Mutating an antibody Fv against ribosomal protein S8

A tyrosine, the last residue of its chain, sits in the binding site on 30S ribosomal protein S8 from Culex pipiens. The rest of the site mixes hydrophobic, polar and charged side chains from loops, strands and helices. The binder is an antibody Fv. Every structure and binding effect described here is computed, and none is measured.

Target sequence: MTKNNLTNDLRKLQSTLKSKKPIQLDNNQLKSCLIAEKLAKNAANGKIIINSEVQKIVMVKPKPIKKKKIVDFLKSSRILPTITGHVLMSTTRGLMTHHQAIQDQTGGIILAIIY

Starting design: VH: QVQLVQSGAEVKKPGASVKVSCKASGYTSPGDGTSWVRQAPGQGLEWMGVISGVGLTQYAQKLQGRVTMTTDTSTSTAYMELRSLRSDDTAVYYCARTFPRIMGVWGQGTTVTVSS VL: DIQMTQSPSSLSASVGDRVTITCRASEDVDTFLSWYQQKPGKAPKLLIYAASNLKTGVPSRFSGSGSGTDFTLTISSLQPEDFATYYCQQSYRLTTFGQGTKLEIK

Modelled complex:
Amino acid sequence: MTKNNLTNDLRKLQSTLKSKKPIQLDNNQLKSCLIAEKLAKNAANGKIIINSEVQKIVMVKPKPIKKKKIVDFLKSSRILPTITGHVLMSTTRGLMTHHQAIQDQTGGIILAIIY
Amino acid sequence: QVQLVQSGAEVKKPGASVKVSCKASGYTSPGDGTSWVRQAPGQGLEWMGVISGVGLTQYAQKLQGRVTMTTDTSTSTAYMELRSLRSDDTAVYYCARTFPRIMGVWGQGTTVTVSS
Amino acid sequence: DIQMTQSPSSLSASVGDRVTITCRASEDVDTFLSWYQQKPGKAPKLLIYAASNLKTGVPSRFSGSGSGTDFTLTISSLQPEDFATYYCQQSYRLTTFGQGTKLEIK
Repeated sequence: MTKNNLTNDLRKLQSTLKSKKPIQLDNNQLKSCLIAEKLAKNAANGKIIINSEVQKIVMVKPKPIKKKKIVDFLKSSRILPTITGHVLMSTTRGLMTHHQAIQDQTGGIILAIIY
Repeated sequence: QVQLVQSGAEVKKPGASVKVSCKASGYTSPGDGTSWVRQAPGQGLEWMGVISGVGLTQYAQKLQGRVTMTTDTSTSTAYMELRSLRSDDTAVYYCARTFPRIMGVWGQGTTVTVSS
Repeated sequence: DIQMTQSPSSLSASVGDRVTITCRASEDVDTFLSWYQQKPGKAPKLLIYAASNLKTGVPSRFSGSGSGTDFTLTISSLQPEDFATYYCQQSYRLTTFGQGTKLEIK
């Protein structure tokens, strides 16, 4: 899994936020994460459609964060001031949202915020 | 589609506590949150707080110290407990599915009456 | 807390009228603004999210606009079923509702 296809896939998702057009993602970990969190759904021909309730995707400068600091980040972030958004993280167990990272008691690298 | 069904009406005395339940039917995800909103008779909507799918909470400042929100994932049920009830807590209490930040599905409401 | 002020608090209108309701935030809330309709004895119903996105199943006569601090809900041609109370709601930091706008038949 290369970081280049993750960034390209996130930009594809950003471009479809208003149109909700089906798109093809190349990063299988991202696709699996989005479907598991109901941020996207499967469409025909292996494509996905972003959930209509997603308003923005913000790619952020990669930031390491310890498991104990995740909640503080959520509460202090100007970008995600509520706990019901989704922080996309790279962890030693793979790509996941902060919801799963909190349950797994793992830190990681913050890559994007989906709200 | 998700549907939310709330517990029945309650009559309480000042100083008591009330715990309202909100059961989700249909498929939910770890990112599904539950917001609680109340409406006093003849008044507007007042947000009380939210609990995430993983049990993290944020409460309205006005209610800090008196409210506790919990979730039971095995039954897909969220709970809101309000303590030290006062007469001005008389309201209809709604739960709403929040995802990611949008309250798109609402429960039917639970009337709580606080009277001496 | 971010305060949300709706205007007007109430209005009377006739079927077929164009109605505009405004909502002003005390701080920049970007596009994290939703509109709800509530009829007596019923739960609120989401109409518009992200300032301008129509929820599936909501009639196209409803529209929303704005960003930052100033937002507008417009009903282009009022129908009998549109007489209700309307609320705006910010979700930028915690959540705050406007005080409501009651729309009555003239």

Binder residues carry H: for the heavy chain or L: for the light chain, and target residues have no prefix. Numbering runs sequentially along each chain and follows no antibody scheme. Each mutant is made from, and compared with, the working design, meaning the best so far.

The first mutant combines H:Y27Q in CDR-H1 with H:F99W in CDR-H3. H:Y27 rests against K38, while H:F99 touches K38, L39 and H86. The pair is predicted to be neutral and is not kept. The glutamine makes a backbone hydrogen bond with K38, and the tryptophan retains L39 and H86 while trading K38 for N51 and E53. A larger aromatic ring seems tolerable here, although the two mutations could be offsetting each other.

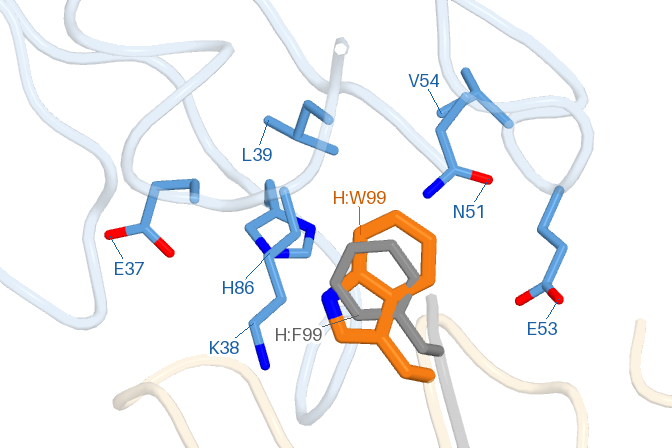
H:F99W near K38, L39, N51, E53 and H86, with the old side chain in gray, the new one in orange and target residues in blue. Each close-up shows one of several predicted models, with close polar atoms joined by dashes; some don't hold up in repeat predictions, and the text doesn't count them.

Next come H:V54T and H:F99P. H:V54, in CDR-H2, lies against the helical residues H99 and Q103, and H:F99 against K38, L39 and H86. Computed binding goes down sharply. The complex cannot be modelled reliably, so there are no new contacts to read. Proline removes the aromatic ring and restricts the backbone, which may distort CDR-H3, but the more polar threonine could also contribute.

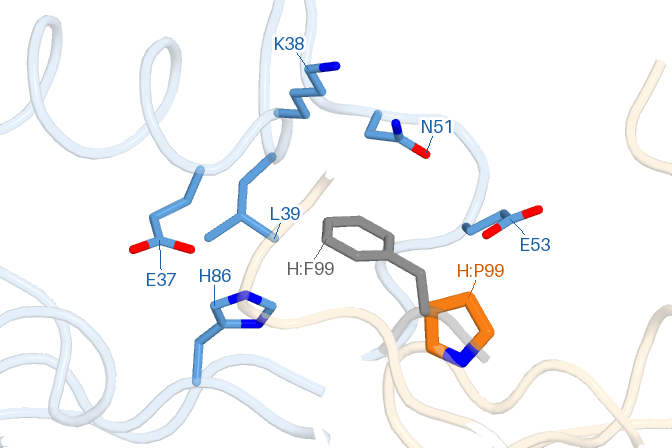
H:F99P with target residues K38, L39 and H86.

H:R101A shortens a side chain that touches P81 and Y115, and L:R93M replaces a CDR-L3 arginine that only grazes P81. Predicted affinity is essentially unchanged, and the working design stays. The alanine brushes T82 and T84, while the methionine meets R78. Neither arginine appears indispensable in this background.

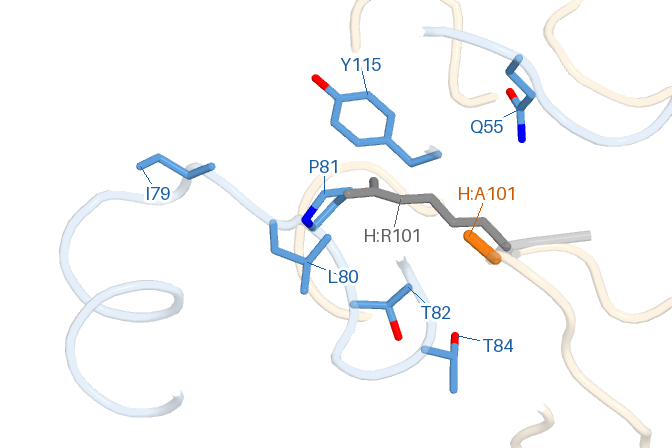
H:R101A with target residues P81, T82, T84 and Y115.

The fourth mutant carries H:S29R and H:I102V, at positions that contact K38 and E53 respectively. It is a poorer predicted binder. The arginine keeps K38 and adds a salt bridge to E53, but the valine leaves E53 and scarcely reaches Q55. Elsewhere, H:V54 loses Q103 and H:Q58 loses its hydrogen bond to the I83 backbone. A salt bridge must pay for taking water off two charges, and this one may not make up for the losses.

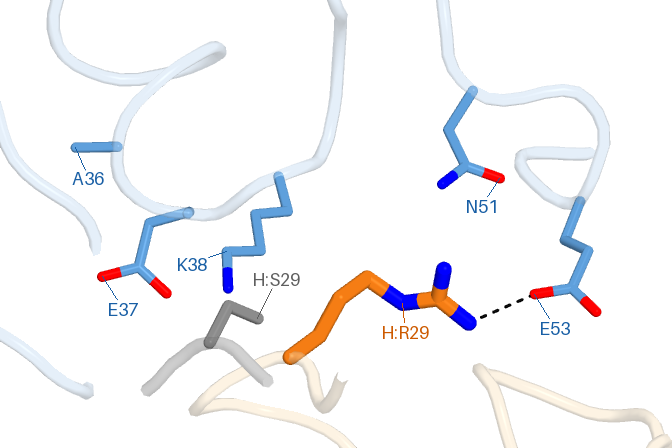
H:S29R with target residues K38 and E53.

H:L56F alters a CDR-H2 leucine lying against V71 and I83. Its partner, H:P100L, replaces a CDR-H3 proline that touches E53 and Y115 and makes a backbone hydrogen bond with T84. Predicted affinity rises, and both mutations enter the working design. Each position keeps its contacts, while the phenylalanine adds L74 and I102 and the leucine adds V54. Burying more hydrophobic surface is the likely benefit, though the credit cannot be divided between them.

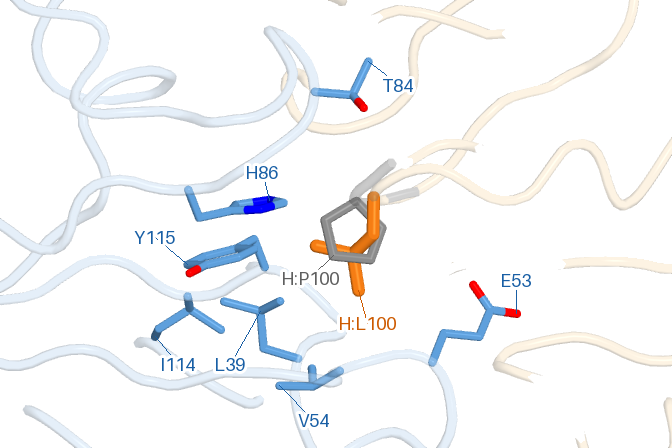
H:P100L with target residues E53, V54, T84 and Y115.

H:F99L and H:L100F exchange two neighbouring side chains. Beforehand, H:F99 touches K38, L39 and H86, and H:L100 touches E53, V54 and Y115. The mutant is far inferior by the score, and no dependable binding arrangement emerges. The loop's composition is unchanged, which suggests that the shape at each position matters more than overall hydrophobicity.

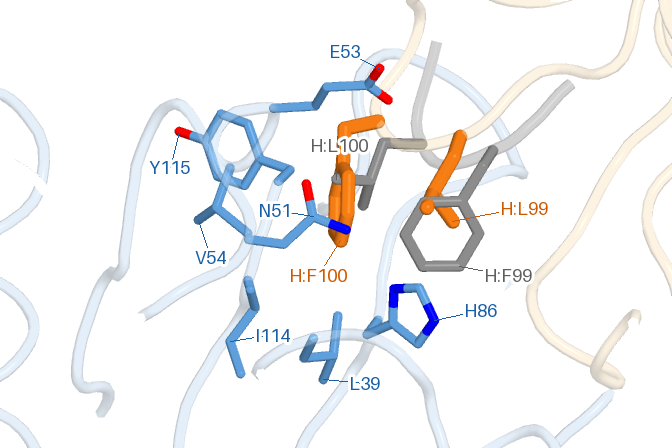
H:L100F and H:F99L with target residues L39, E53, V54, H86 and Y115.

In the seventh mutant, H:L100Y replaces the leucine beside E53, V54 and Y115, and L:D30E lengthens the CDR-L1 aspartate that forms a salt bridge with K56. The combination is predicted to be strongly deleterious, leaving the Fv's placement uncertain. Glutamate preserves the charge, so suspicion falls mainly on a ring too bulky for position 100, although the two effects are not separated.

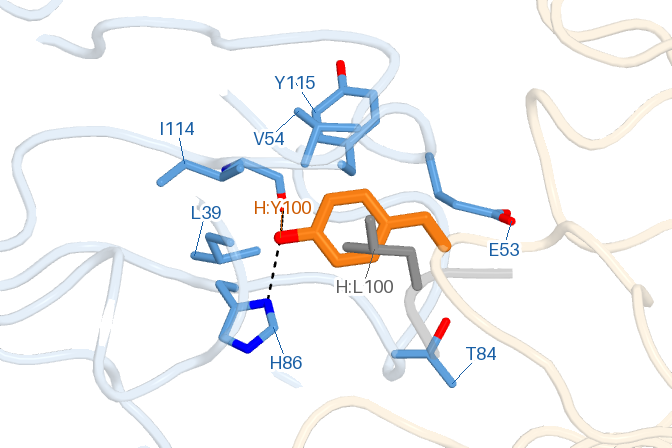
H:L100Y with target residues L39, E53, V54 and Y115.

H:G31S is paired with H:F56M. The CDR-H1 glycine lightly brushes E37, T84, H86 and H99, and the phenylalanine covers V71, L74, I83 and I102. This is a better predicted binder and becomes the working design. The serine settles against H99. The methionine keeps L74 and I83, gives up V71 and I102, and reaches K75, while H:R101 slips off Y115. Serine may steady its loop and flexible methionine may fit the helix well, so either could account for the gain.

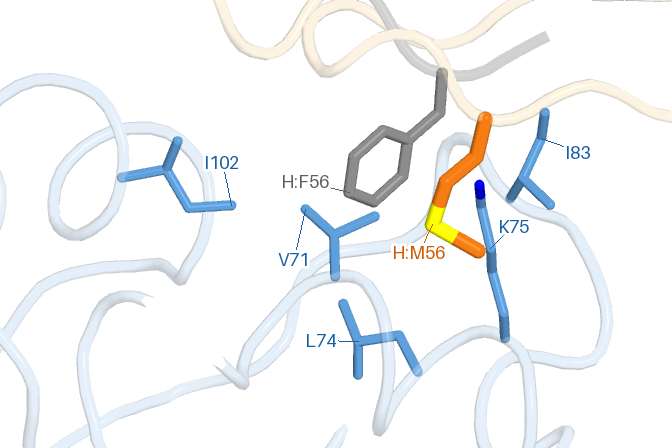
H:F56M with target residues V71, L74, K75, I83 and I102.

H:R101Y and L:N53F introduce two aromatic rings. H:R101 now lies against Q55 and T82, and L:N53, in CDR-L2, just reaches S52. Predicted affinity falls steeply. The tyrosine touches and hydrogen bonds to Q55 but leaves T82, the phenylalanine meets K20, and H:M56 loses K75. These modest changes do not explain so large a drop.

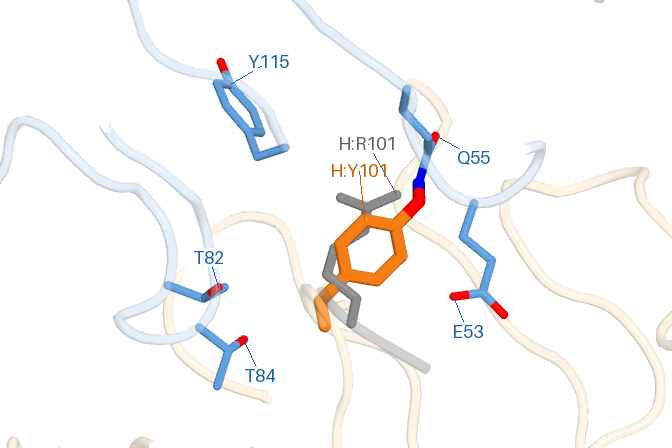
H:R101Y with target residues Q55, T82 and Y115.

The tenth mutant moves a negative charge between loops through H:D32G and H:S52D. H:D32 forms a salt bridge with K38, and H:S52 sits against I83. Computed binding goes down. The glycine has no lasting contact, the new aspartate stays against I83, and H:L100 loses its backbone hydrogen bond with T84. Giving up a paired charge and placing another beside a hydrophobic side chain are both plausible costs.

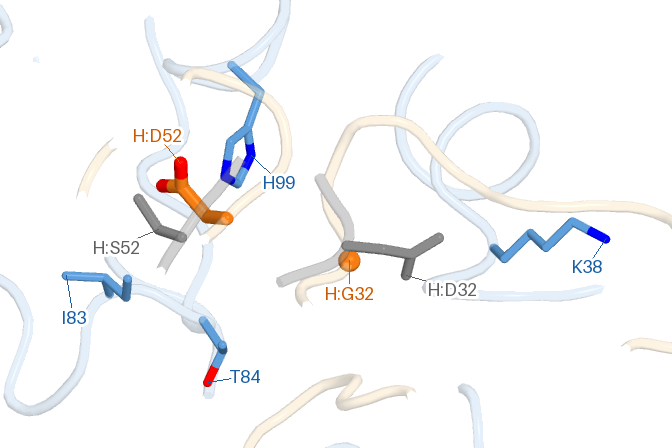
H:S52D and H:D32G with target residues K38, I83, T84 and H99.

H:F99Y and H:L100Y put two tyrosines side by side. In the working design, H:F99 contacts K38 and H86, and H:L100 nestles among L39, E53, V54 and Y115. The result is a much poorer predicted binder with no trustworthy model of the complex. Crowding by an aromatic ring at position 100 would again fit, so the effect of the added hydroxyl at position 99 remains unknown.

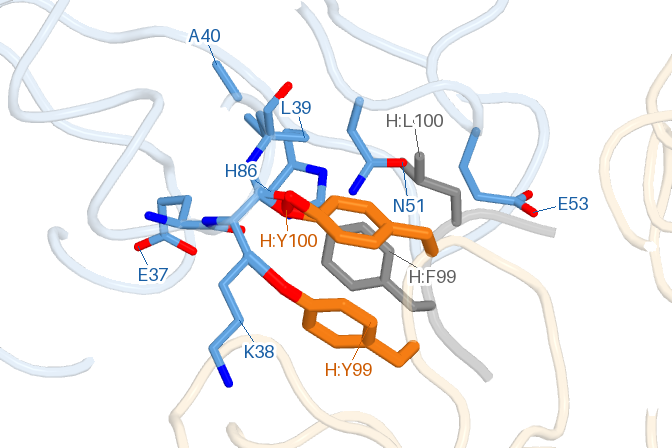
H:L100Y and H:F99Y with target residues K38, L39, E53 and H86.

H:V54P changes a valine that now touches H99 and I102, and H:L100V shortens the leucine among L39, E53, V54 and Y115. Computed binding goes down a long way. The proline keeps both contacts, although H:S31 loses H99. The new valine holds Y115 and the T84 hydrogen bond but no longer reaches L39, E53 or V54. It is probably too short to fill the space, and proline may separately strain CDR-H2.

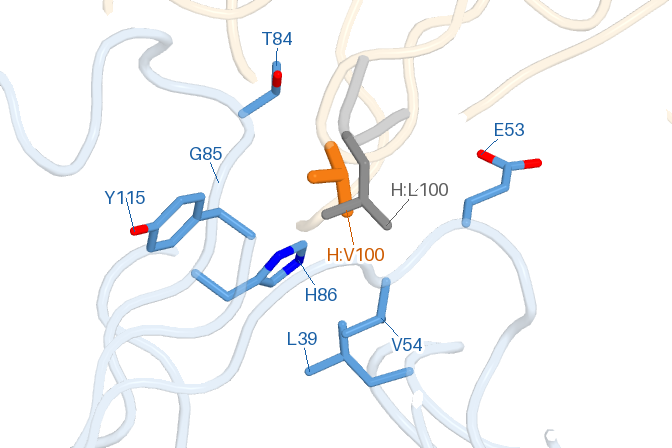
H:L100V with target residues L39, E53, V54, T84 and Y115.

The thirteenth mutant joins H:F99L, at the ring touching K38 and H86, with H:I102G, at the isoleucine touching E53. It is markedly inferior by the score. The leucine retains only K38, and the glycine hardly contacts E53. Lost packing against H86 and E53 is a likely cause, perhaps compounded by a more flexible CDR-H3.

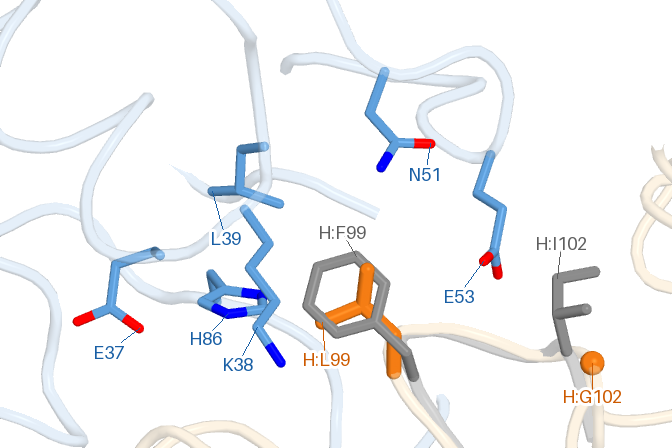
H:F99L and H:I102G with target residues K38, E53 and H86.

H:T98Y enlarges a threonine that skims T84, and L:F32S removes a ring lying against Q55 and K56. Together they are predicted to be highly deleterious. The tyrosine presses on T84, but the serine keeps only a faint contact with Q55. In CDR-H2, H:S52, H:V54 and H:M56 each lose a contact. The light-chain ring may be an important support, or the tyrosine may push CDR-H2 out of place.

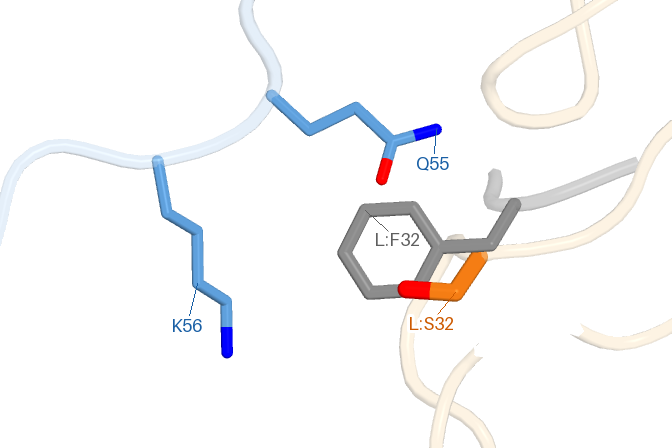
L:F32S with target residues Q55 and K56.

H:V50M comes with L:T31V. H:V50 rests on I83, while L:T31 makes only glancing contact with Q55. Predicted affinity falls. The methionine touches both I83 and T84, the valine remains marginal at Q55, and H:M56 loses K75. The contacts give no clear cause, though a longer side chain at position 50 might disturb its neighbours.

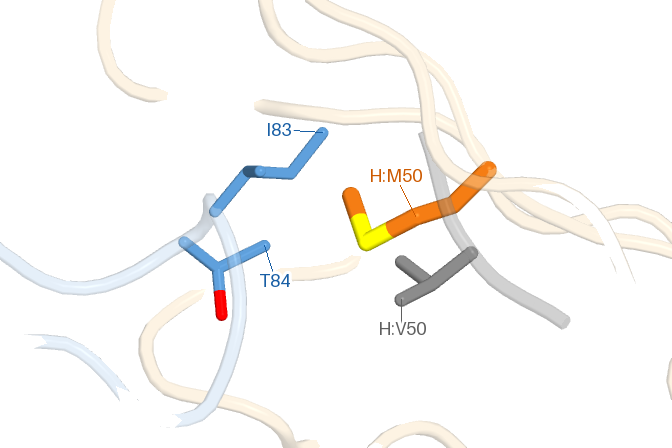
H:V50M with target residues I83 and T84.

The best design overall is the eighth mutant, which differs from the start by H:G31S, H:L56M and H:P100L. It is a far better predicted binder than the starting design, and its interface is modelled with moderate confidence.

Final design: VH: QVQLVQSGAEVKKPGASVKVSCKASGYTSPSDGTSWVRQAPGQGLEWMGVISGVGMTQYAQKLQGRVTMTTDTSTSTAYMELRSLRSDDTAVYYCARTFLRIMGVWGQGTTVTVSS VL: DIQMTQSPSSLSASVGDRVTITCRASEDVDTFLSWYQQKPGKAPKLLIYAASNLKTGVPSRFSGSGSGTDFTLTISSLQPEDFATYYCQQSYRLTTFGQGTKLEIK

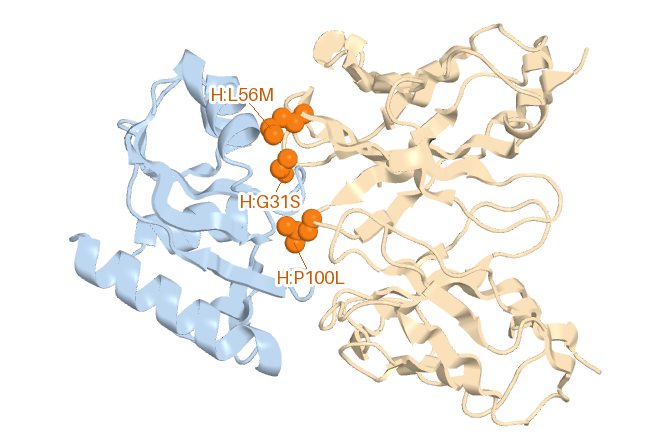
The final complex, with the target in pale blue, the binder in pale orange and the side chains changed by H:G31S, H:L56M and H:P100L as orange spheres.

Because the mutations come in pairs, the preferences at single positions are inferences. The predictions favor a CDR-H3 with leucine at H:100, filling the space among L39, E53, V54 and Y115 and keeping the backbone hydrogen bond with T84. Beside it, they favor phenylalanine at H:99 against K38 and H86, with tryptophan apparently tolerated, and isoleucine at H:102 against E53. In CDR-H2, they favor methionine at H:56 across L74, K75 and I83, small uncharged residues at H:50 and H:52 on I83, and valine at H:54 against H99 and I102. Around these sit serine at H:31 against H99, an aromatic ring at L:32 over Q55 and K56, and aspartates at H:32 and L:30 paired with K38 and K56 respectively.

The predictions disfavor designs with an aromatic ring or a short valine at H:100, leucine or proline at H:99, a trimmed side chain at H:102 or L:32, or a charge against I83. They seem to reward side chains sized to the target's hydrophobic patches, and an added contact alone does not ensure better computed binding.